A phenylalanine on one helix of the target, a bacterial PIN domain-containing protein, sits at the center of this site, with other nonpolar side chains beside it and acidic ones around the rim. The binder is a 93-residue miniprotein that meets the patch with its first and third helices.

Target sequence: MTFSSCLTNQNNVIVLDASVIINLLATANASAILQALKSDLVVTGNVVREIDQGLANGRPESKHLAELIDARVLRMEELAGPSLEHFFDMVSGHTSDSLGDGEAATLAFAYSNGFCAAIDEKKATRIAGERFEAMKLVTTIDILAYKPVQALLGHEVLGNATLQALQVARMQVRPHQFDWVAQLIGADNLAECASLKKLARRRIESLGTTIPTSSVDTRRLPS

Starting binder: MKLRKLSKKEKEEIREEVRKRLLKPFRNEMQLIGSNKVSEDMSIEEMEELAYEEMARHPLSEKEKEATEDFLKQMEKAFEKQVKKLLKERRKQ

Modelled complex:
């Protein structure tokens, strides 16, 4: 199984949504992971303020984000001109397409500048695909699976980092990413992730409803 | 397809729908400049009036004032654009 990734393209700038930042911070490896991308990394002021407002209840994300910005691992940018226009187009549209201000700002900034957007939410990905032809999108899992990140952390550290994002930040896993995540964190840890239990059950039910030609084609055996 | 005429009530319902969608971004902008005076029933015109009053009351740099004015300009533009779009769509039903 392969993950689509704009991370393989040269000269990408990546604009990070709040969920991606929160997931990476939960890994306790955010600075190292982000630096391994070797890309210019942007966070909008809308996302910074969202993290400041919604996560102040004893969670350290606001402080850690500020440290990443102060260290210039990320740079903060404000919407203006064309990006602000695109932002308003998204937030003034149908309520069935409701995006948080951070998601709309991330997509608007990325689109108006021709940058990649890092978005975990399926709804935001769908809206981006409907509105913006050819916009490059990645998820936190795409970032974790990026070869230089895997090489940097190694299997054990990457597995623990991924597990922390799942348990602490409730990182979303898409169906095509499930096998990679499950193999990485292992069966015991998989059983402890409530959100993954639903995906695991669906995978088992899907396999159980197929006619078992399973497994071994005896016509190919030499005996 | 024939376009039907819309009642005054239908036009007002569409404008109210779009107004509600813009309320949250506007409240966030006012909080950024230090204001908590946004009410749920403000018209777009009332939102603009509040913003200018609050810009005068708060110590903002010229860059911050320009950013808020750009926000208000784009908000009003988006309101009219989306209302026109929804009216056109409703007339096609």
């Amino acid at each position: 199984m392969t993950f689509s990734s704009c991370l393989t393209n040269q000269n990408n700038v990546i604009v990070l949504d709040a969920s991606v930042i929160i997931n990476l911070l939960a890994t306790a490896n955010a600075s190292a992971i982000l630096q391994a991308l070797k890309s210019d990394l942007v966070v909008t002021g809308n996302v910074v303020r969202e993290i400041d407002q919604g996560l102040a209840n004893g969670r350290p994300e606001s402080k850690h984000l500020a440290e990443l910005i102060d260290a210039r691992v990320l740079r903060m940018e404000e919407l203006a001109g064309p990006s602000l226009e695109h932002f308003f187009d998204m937030v003034s549209g149908h309520t069935s397409d409701s995006l948080g201000d951070g998601e709309a700002a991330t997509l608007a900034f990325a689109y108006s500048n021709g940058f990649c957007a890092a978005i975990d939410e399926k709804k935001a990905t769908r809206i981006a695909g409907e509105r913006f032809e050819a916009m490059k999108l990645v998820t936190t899992i795409d970032i974790l699976a990026y070869k230089p990140v895997q090489a940097l952390l190694g299997h054990e550290v990457l597995g623990n980092a991924t597990l922390q994002a799942l348990q602490v930040a409730r990182m979303q896993v898409r169906p095509h990413q499930f096998d990679w995540v499950a193999q990485l964190i292992g069966a015991d840890n998989l059983a402890e992730c409530a959100s993954l239990k639903k995906l695991a059950r669906r995978r088992i039910e899907s396999l159980g409803t197929t006619i078992p030609t399973s497994s071994v084609d005896t016509r190919r055996l030499p005996s | 397809m024939k376009l039907r005429k819309l009642s005054k009530k239908e036009k007002e319902e569409i404008r109210e729908e779009v107004r509600k969608r813009l309320l949250k971004p506007f409240r966030n902008e006012m909080q950024l400049i230090g204001s908590n005076k946004v009410s749920e029933d403000m018209s777009i015109e009332e939102m603009e009036e509040l913003a200018y009053e609050e810009m005068a009351r708060h110590p903002l740099s010229e860059k911050e004032k320009e950013a808020t004015e750009d926000f208000l300009k784009q908000m009003e533009k988006a309101f009219e654009k989306q209302v026109k779009k929804l009216l056109k769509e409703r007339r096609k039903q």

Every structure and binding outcome here is a computer prediction, and none has been measured. All edits are to the binder, and each candidate is built from and compared with the parent sequence, meaning the best design so far.

The first candidate combines Arg21Glu with Phe71Tyr, and predicted binding is greatly reduced. In the parent sequence, Arg21 on helix 1 hydrogen-bonds to the target backbone at Ser92 and Gly93, while Phe71 on helix 3 rests against the target's Leu84 and Phe88. The variant cannot be placed reliably. Glutamate cannot donate hydrogen bonds as arginine does, and tyrosine brings a hydroxyl to a greasy contact, so either could be responsible.

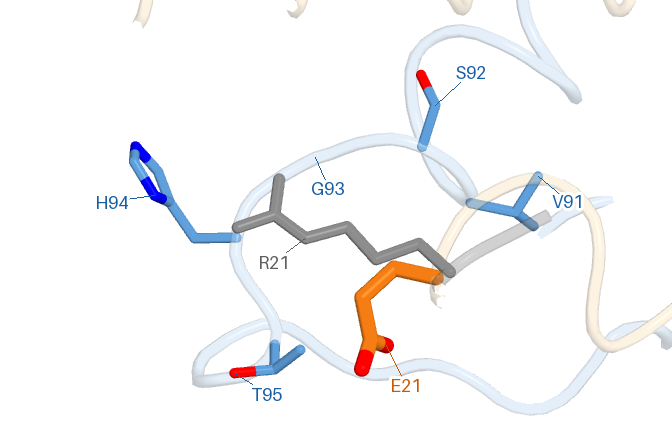
Arg21Glu is overlaid on the parent pose near target Ser92, Gly93 and His94, with the old side chain gray, the new one orange and target residues blue. Only one of the repeated predictions is pictured each time, with dashes for its possible hydrogen bonds; the text goes by what most predictions agree on, which may be fewer bonds.

Arg21Gln with Leu22Gln is predicted to be severely damaging. Leu22 normally touches the target's Phe88 from helix 1, and no convincing bound arrangement survives the edits. Glutamine is probably too short at the first position, too polar at the second, or both.

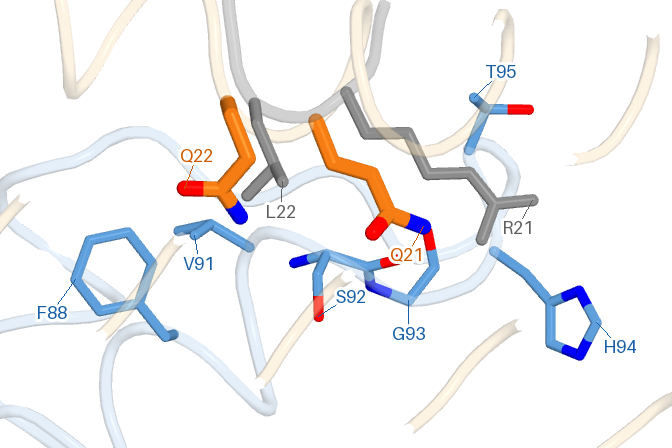
Arg21Gln and Leu22Gln are overlaid on the parent pose beside target Phe88, Ser92 and Gly93.

Glu49Lys is computed to be favorable and is carried forward. This helix 2 position makes no persistent contact with the target before or after, so contacts do not explain the gain. Reversing the charge might suit the acidic site at long range, or help the binder's own fold.

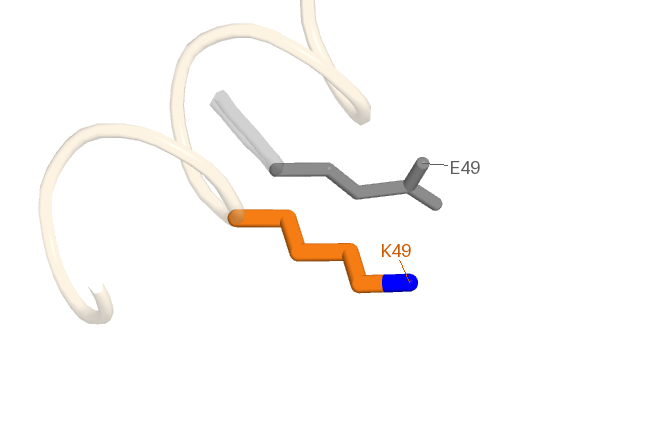
Glu49Lys is shown with no target residue near enough to draw.

Pro25Lys with Phe71Thr is expected to reduce affinity sharply. Pro25 on helix 1 lies against the target's Phe87 and Val91, and Phe71 covers the neighboring target Leu84 and Phe88. The variant has no trustworthy pose, plausibly because a charge and a small polar side chain together make a poor cover for this nonpolar surface.

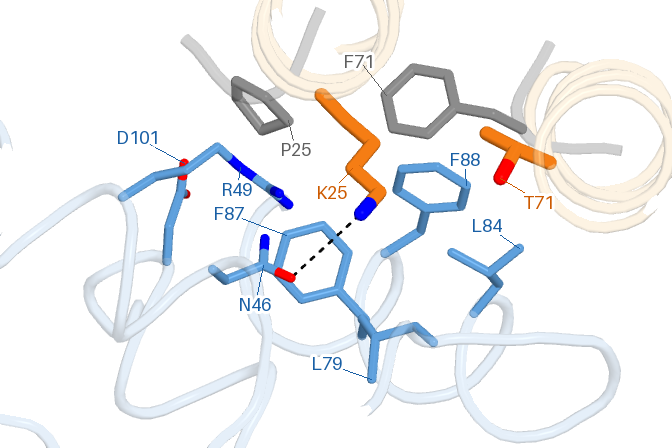
Pro25Lys and Phe71Thr appear with target Leu84, Phe87, Phe88 and Asp101.

With Gln74Val, predicted binding is essentially unchanged, and the parent sequence stays. Valine on helix 3 meets the same target residues as glutamine, Leu84, Glu85 and Phe88, although the binder's Asp70 loses its hydrogen bond to the target backbone at Gly81. The amide at position 74 appears dispensable.

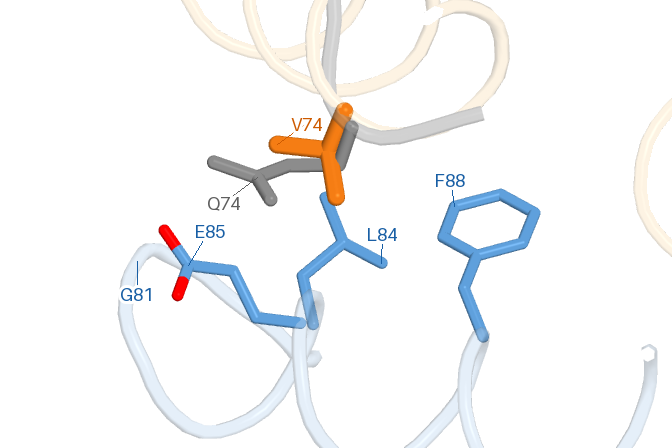
Gln74Val is shown among target Gly81, Leu84, Glu85 and Phe88.

Gln74Ile with Met75Tyr is predicted to be tolerated, without a gain, and is not kept. Isoleucine adds a contact with the target's Gly81, and tyrosine leans on target Phe88 as methionine does. The binder's Leu22 and Gln82 gain interactions with target Ser92, but its Pro25 leaves target Val91, and its Asn28 and Asp70 lose hydrogen bonds. These shifts may simply cancel.

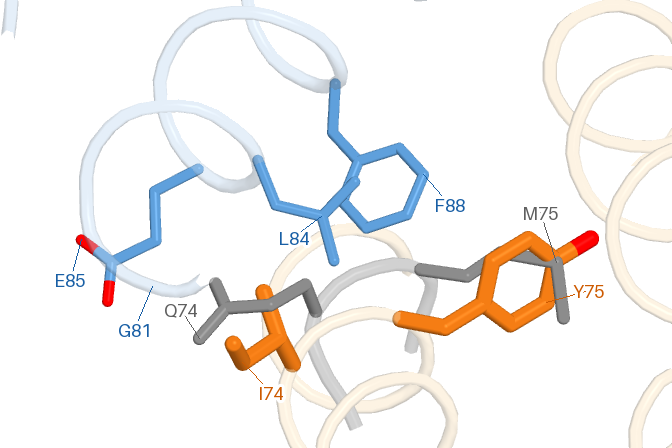
Gln74Ile and Met75Tyr appear beside target Gly81, Leu84, Glu85 and Phe88.

Leu32Met leaves predicted binding about the same and is set aside. Either side chain lies along the target's Arg49 from helix 1, so one nonpolar residue seems to serve as well as the other.

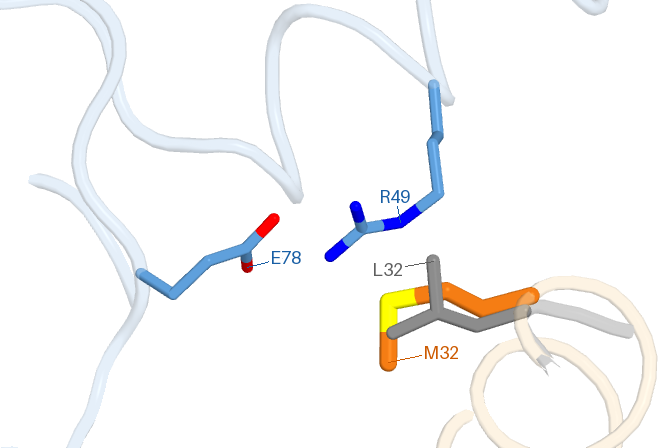
Leu32Met is shown with target Arg49 and Glu78.

Asp70Glu with Gln74Arg is expected to enhance affinity, and both edits enter the parent sequence. The longer Glu70 keeps the hydrogen bond to the target's Gly81 backbone and also reaches its Ala80 and Leu84. Arg74 retains glutamine's contacts, touches target Gly81, and takes over the salt bridge to target Glu85 from the binder's Lys77. On helix 1, Leu22 gains target Ser92, while Arg21 loses its bond to target Gly93. Fuller coverage around Leu84 of the target is a reasonable explanation, though neither edit can be credited alone.

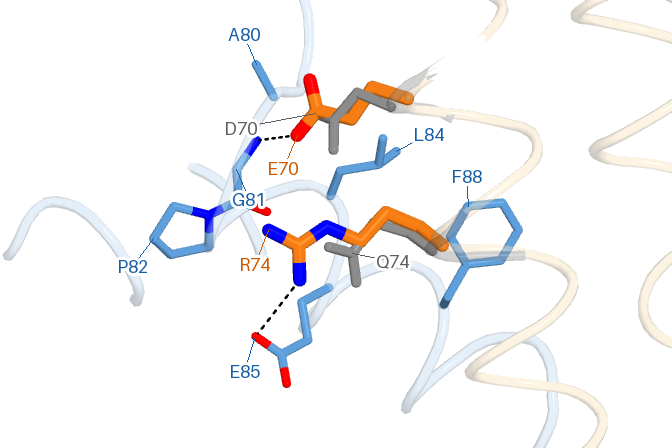
Asp70Glu and Gln74Arg are shown with target Ala80, Gly81, Leu84, Glu85 and Phe88.

The candidate carrying Arg74Ala and Gln82Arg is expected to be a weaker binder. Alanine still touches the target's Leu84 and Phe88 but gives up Gly81 and Glu85, whose salt bridge returns to the binder's Lys77. Farther along helix 3, Arg82 gains a salt bridge to target Asp89 and hydrogen bonds to Ser92 and the Asp89 backbone, yet it also approaches the target's Arg131. Lost packing or charge repulsion may outweigh the new polar bonds.

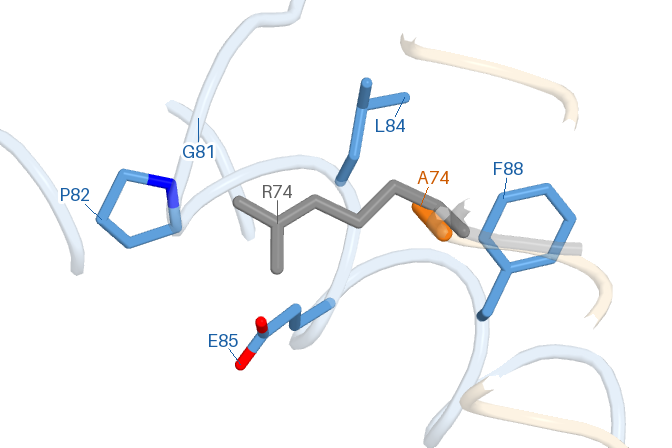
Arg74Ala appears with target Gly81, Leu84, Glu85 and Phe88.

Asn28Met with Ala78Leu is computed to be highly unfavorable. In the parent sequence, Asn28 on helix 1 hydrogen-bonds to the target's Asp101, and Ala78 on helix 3 sits against its Phe88. No dependable complex emerges for the variant. Methionine cannot replace that hydrogen bond, and leucine may be too bulky so close to the ring.

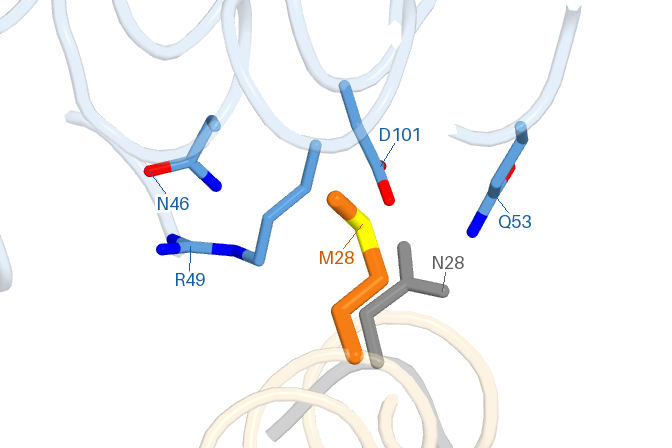
Asn28Met is shown with target Asn46, Arg49, Gln53 and Asp101.

With Val18Asn and Arg74Leu, predicted binding is steeply reduced. Val18 on helix 1 only grazes the target's Ser92, whereas Arg74 pairs with its Glu85, and the variant's placement is uncertain. Since position 74 accepts valine and isoleucine, asparagine may be unsettling the binder's own helix, though a poor fit for leucine is not excluded.

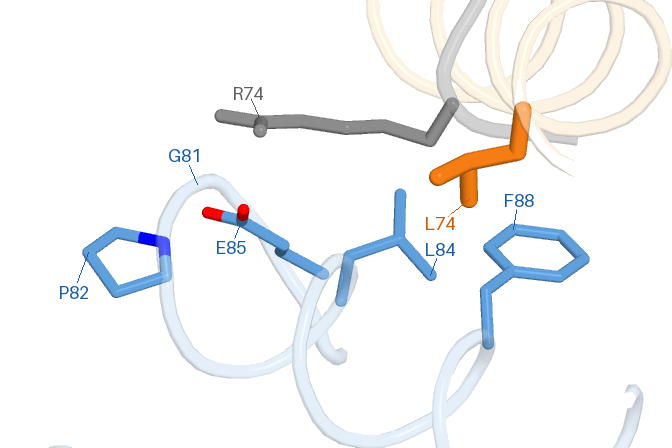
Arg74Leu is overlaid on the parent pose near target Leu84, Glu85 and Phe88.

Arg21Asp with Phe71Trp is predicted to be very damaging, and it leaves the binding mode unresolved. Aspartate is short and cannot donate arginine's hydrogen bond to the target's Ser92 backbone. Tryptophan keeps an aromatic ring but may overfill the space by target Leu84 and Phe88.

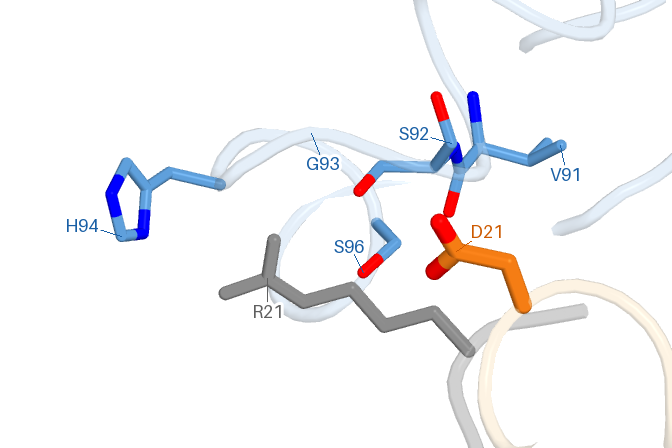
Arg21Asp is overlaid on the parent pose beside target Ser92, Gly93 and Ser96.

Met75Lys is expected to give a much weaker binder. Methionine contacts the target's Phe88 from helix 3, and this single edit is enough to lose a credible pose. Lysine is similarly long and flexible, and the larger tyrosine is tolerated here alongside Gln74Ile, so charge beside the ring is a likelier problem than size.

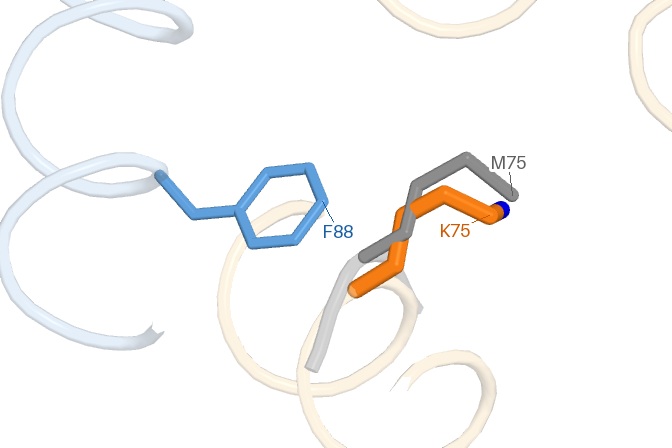
Met75Lys is overlaid on the parent pose next to target Phe88.

Glu17Gln with Glu70Tyr is computed to be strongly unfavorable. Position 17 on helix 1 has no lasting target contact in either form. Tyr70 keeps the hydrogen bond to the target's Gly81 and the contact with Leu84 but leaves Ala80, with only small rearrangements elsewhere. These contacts do not account for so large a drop.

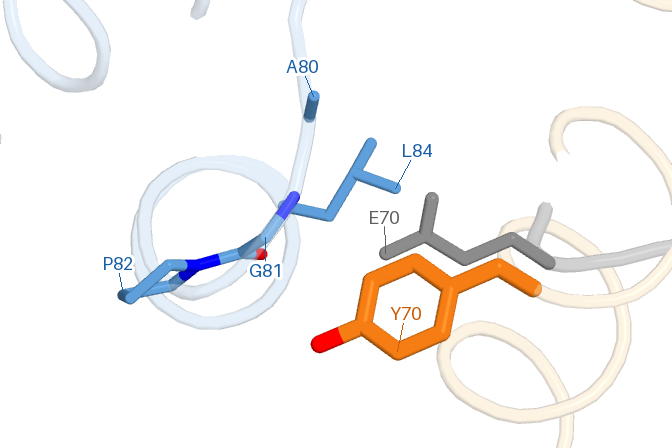
Glu70Tyr appears with target Ala80, Gly81, Pro82 and Leu84.

Arg21Tyr with Glu70Phe is expected to reduce affinity drastically. Both parent side chains hydrogen-bond to the target backbone, at Ser92 and Gly81 respectively, and the variant finds no well-defined position. Rigid rings may be poor substitutes for flexible, charged side chains at these two ends of the patch.

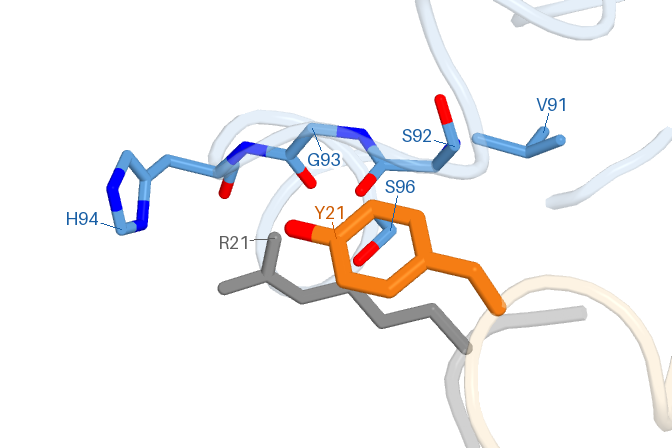
Arg21Tyr is overlaid on the parent pose near target Ser92, Gly93 and His94.

Leu32Lys with Arg74Val is predicted to be advantageous, and this candidate becomes the parent sequence. Lys32 still lies along the target's Arg49, despite their like charges, and adds a salt bridge to its Glu78. Val74 gives up the Glu85 salt bridge and the Gly81 contact but stays against target Leu84, Glu85 and Phe88. The new ion pair may help, as may a compact nonpolar side chain at 74, but the two effects are not separated.

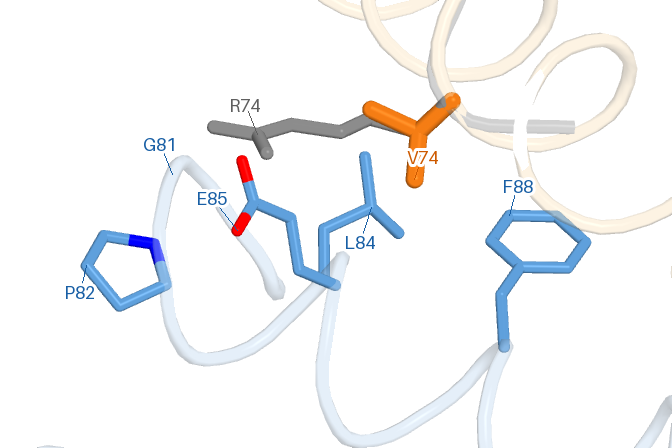
Arg74Val is shown among target Gly81, Leu84, Glu85 and Phe88.

Arg21Gln with Leu22Gln, now made in this parent sequence, again greatly reduces predicted binding. Here Arg21 bonds to the target's Ser92 backbone and touches its Gly93 and Ser96, while Leu22 spans target Phe88 and Ser92. The variant cannot be placed with any assurance, so the gains elsewhere apparently do not compensate for losing this pair.

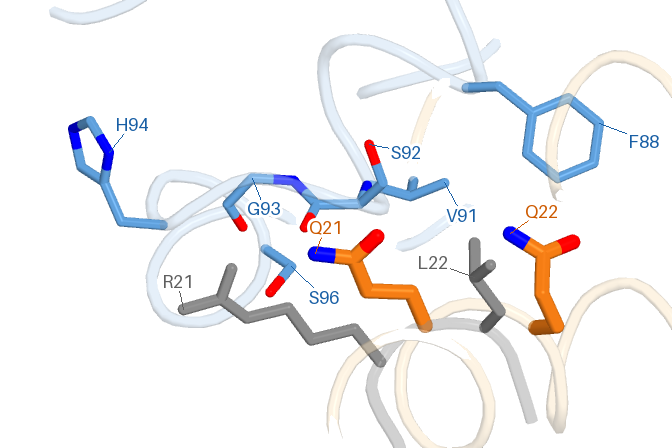
Arg21Gln and Leu22Gln are overlaid on the parent pose with target Phe88, Ser92, Gly93 and Ser96.

Lys24Arg with Lys32Leu is computed to be roughly neutral and is not adopted. On helix 1, Lys24 merely touches the target's Asp101, whereas arginine forms a salt bridge with it and hydrogen-bonds to the target backbone at Ser96 and Leu99. Leu32 forfeits the bridge to target Glu78, so a gain at one position may offset a loss at the other.

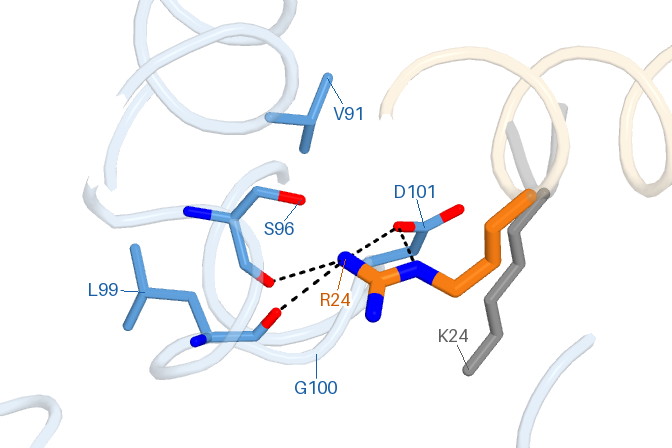
Lys24Arg appears with target Ser96, Leu99, Gly100 and Asp101.

The best design overall carries Leu32Lys, Glu49Lys, Asp70Glu and Gln74Val relative to the start. Its predicted binding is greatly improved, and its interface is modelled with confidence.

Final binder: MKLRKLSKKEKEEIREEVRKRLLKPFRNEMQKIGSNKVSEDMSIEEMEKLAYEEMARHPLSEKEKEATEEFLKVMEKAFEKQVKKLLKERRKQ

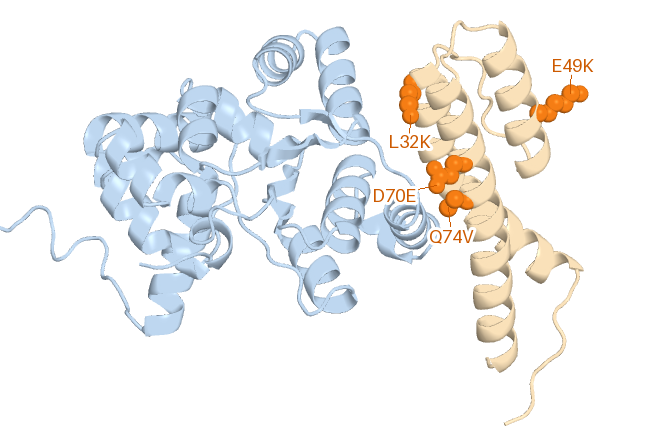
The final complex is shown with the target pale blue, the binder pale orange and the side chains that differ from the start as orange spheres.

The predictions favor a binder that surrounds the target's Phe88 and nearby Leu84, Phe87 and Val91 with nonpolar side chains: Leu22 and Pro25 from helix 1, and Phe71, Val74, Met75 and a small Ala78 from helix 3. Position 74 accepts several kinds of residue. Around this core, they favor polar side chains that reach a partner. The binder's Arg21 and Glu70 bond to the target backbone at Ser92 and Gly81, its Asn28 and Gln31 bond to target Asp101 and Gln53, and its Lys32 and Lys81 pair with target Glu78 and Asp89. Away from the interface, lysine is preferred to glutamate at binder position 49.

The clearest thing to avoid is lysine at binder position 75, and by inference other charges in the nonpolar core. Replacing the binder's Arg21 or Phe71, making position 22 polar, or putting a ring at 70 also fares badly in every prediction that includes it, although each is seen only together with a second edit.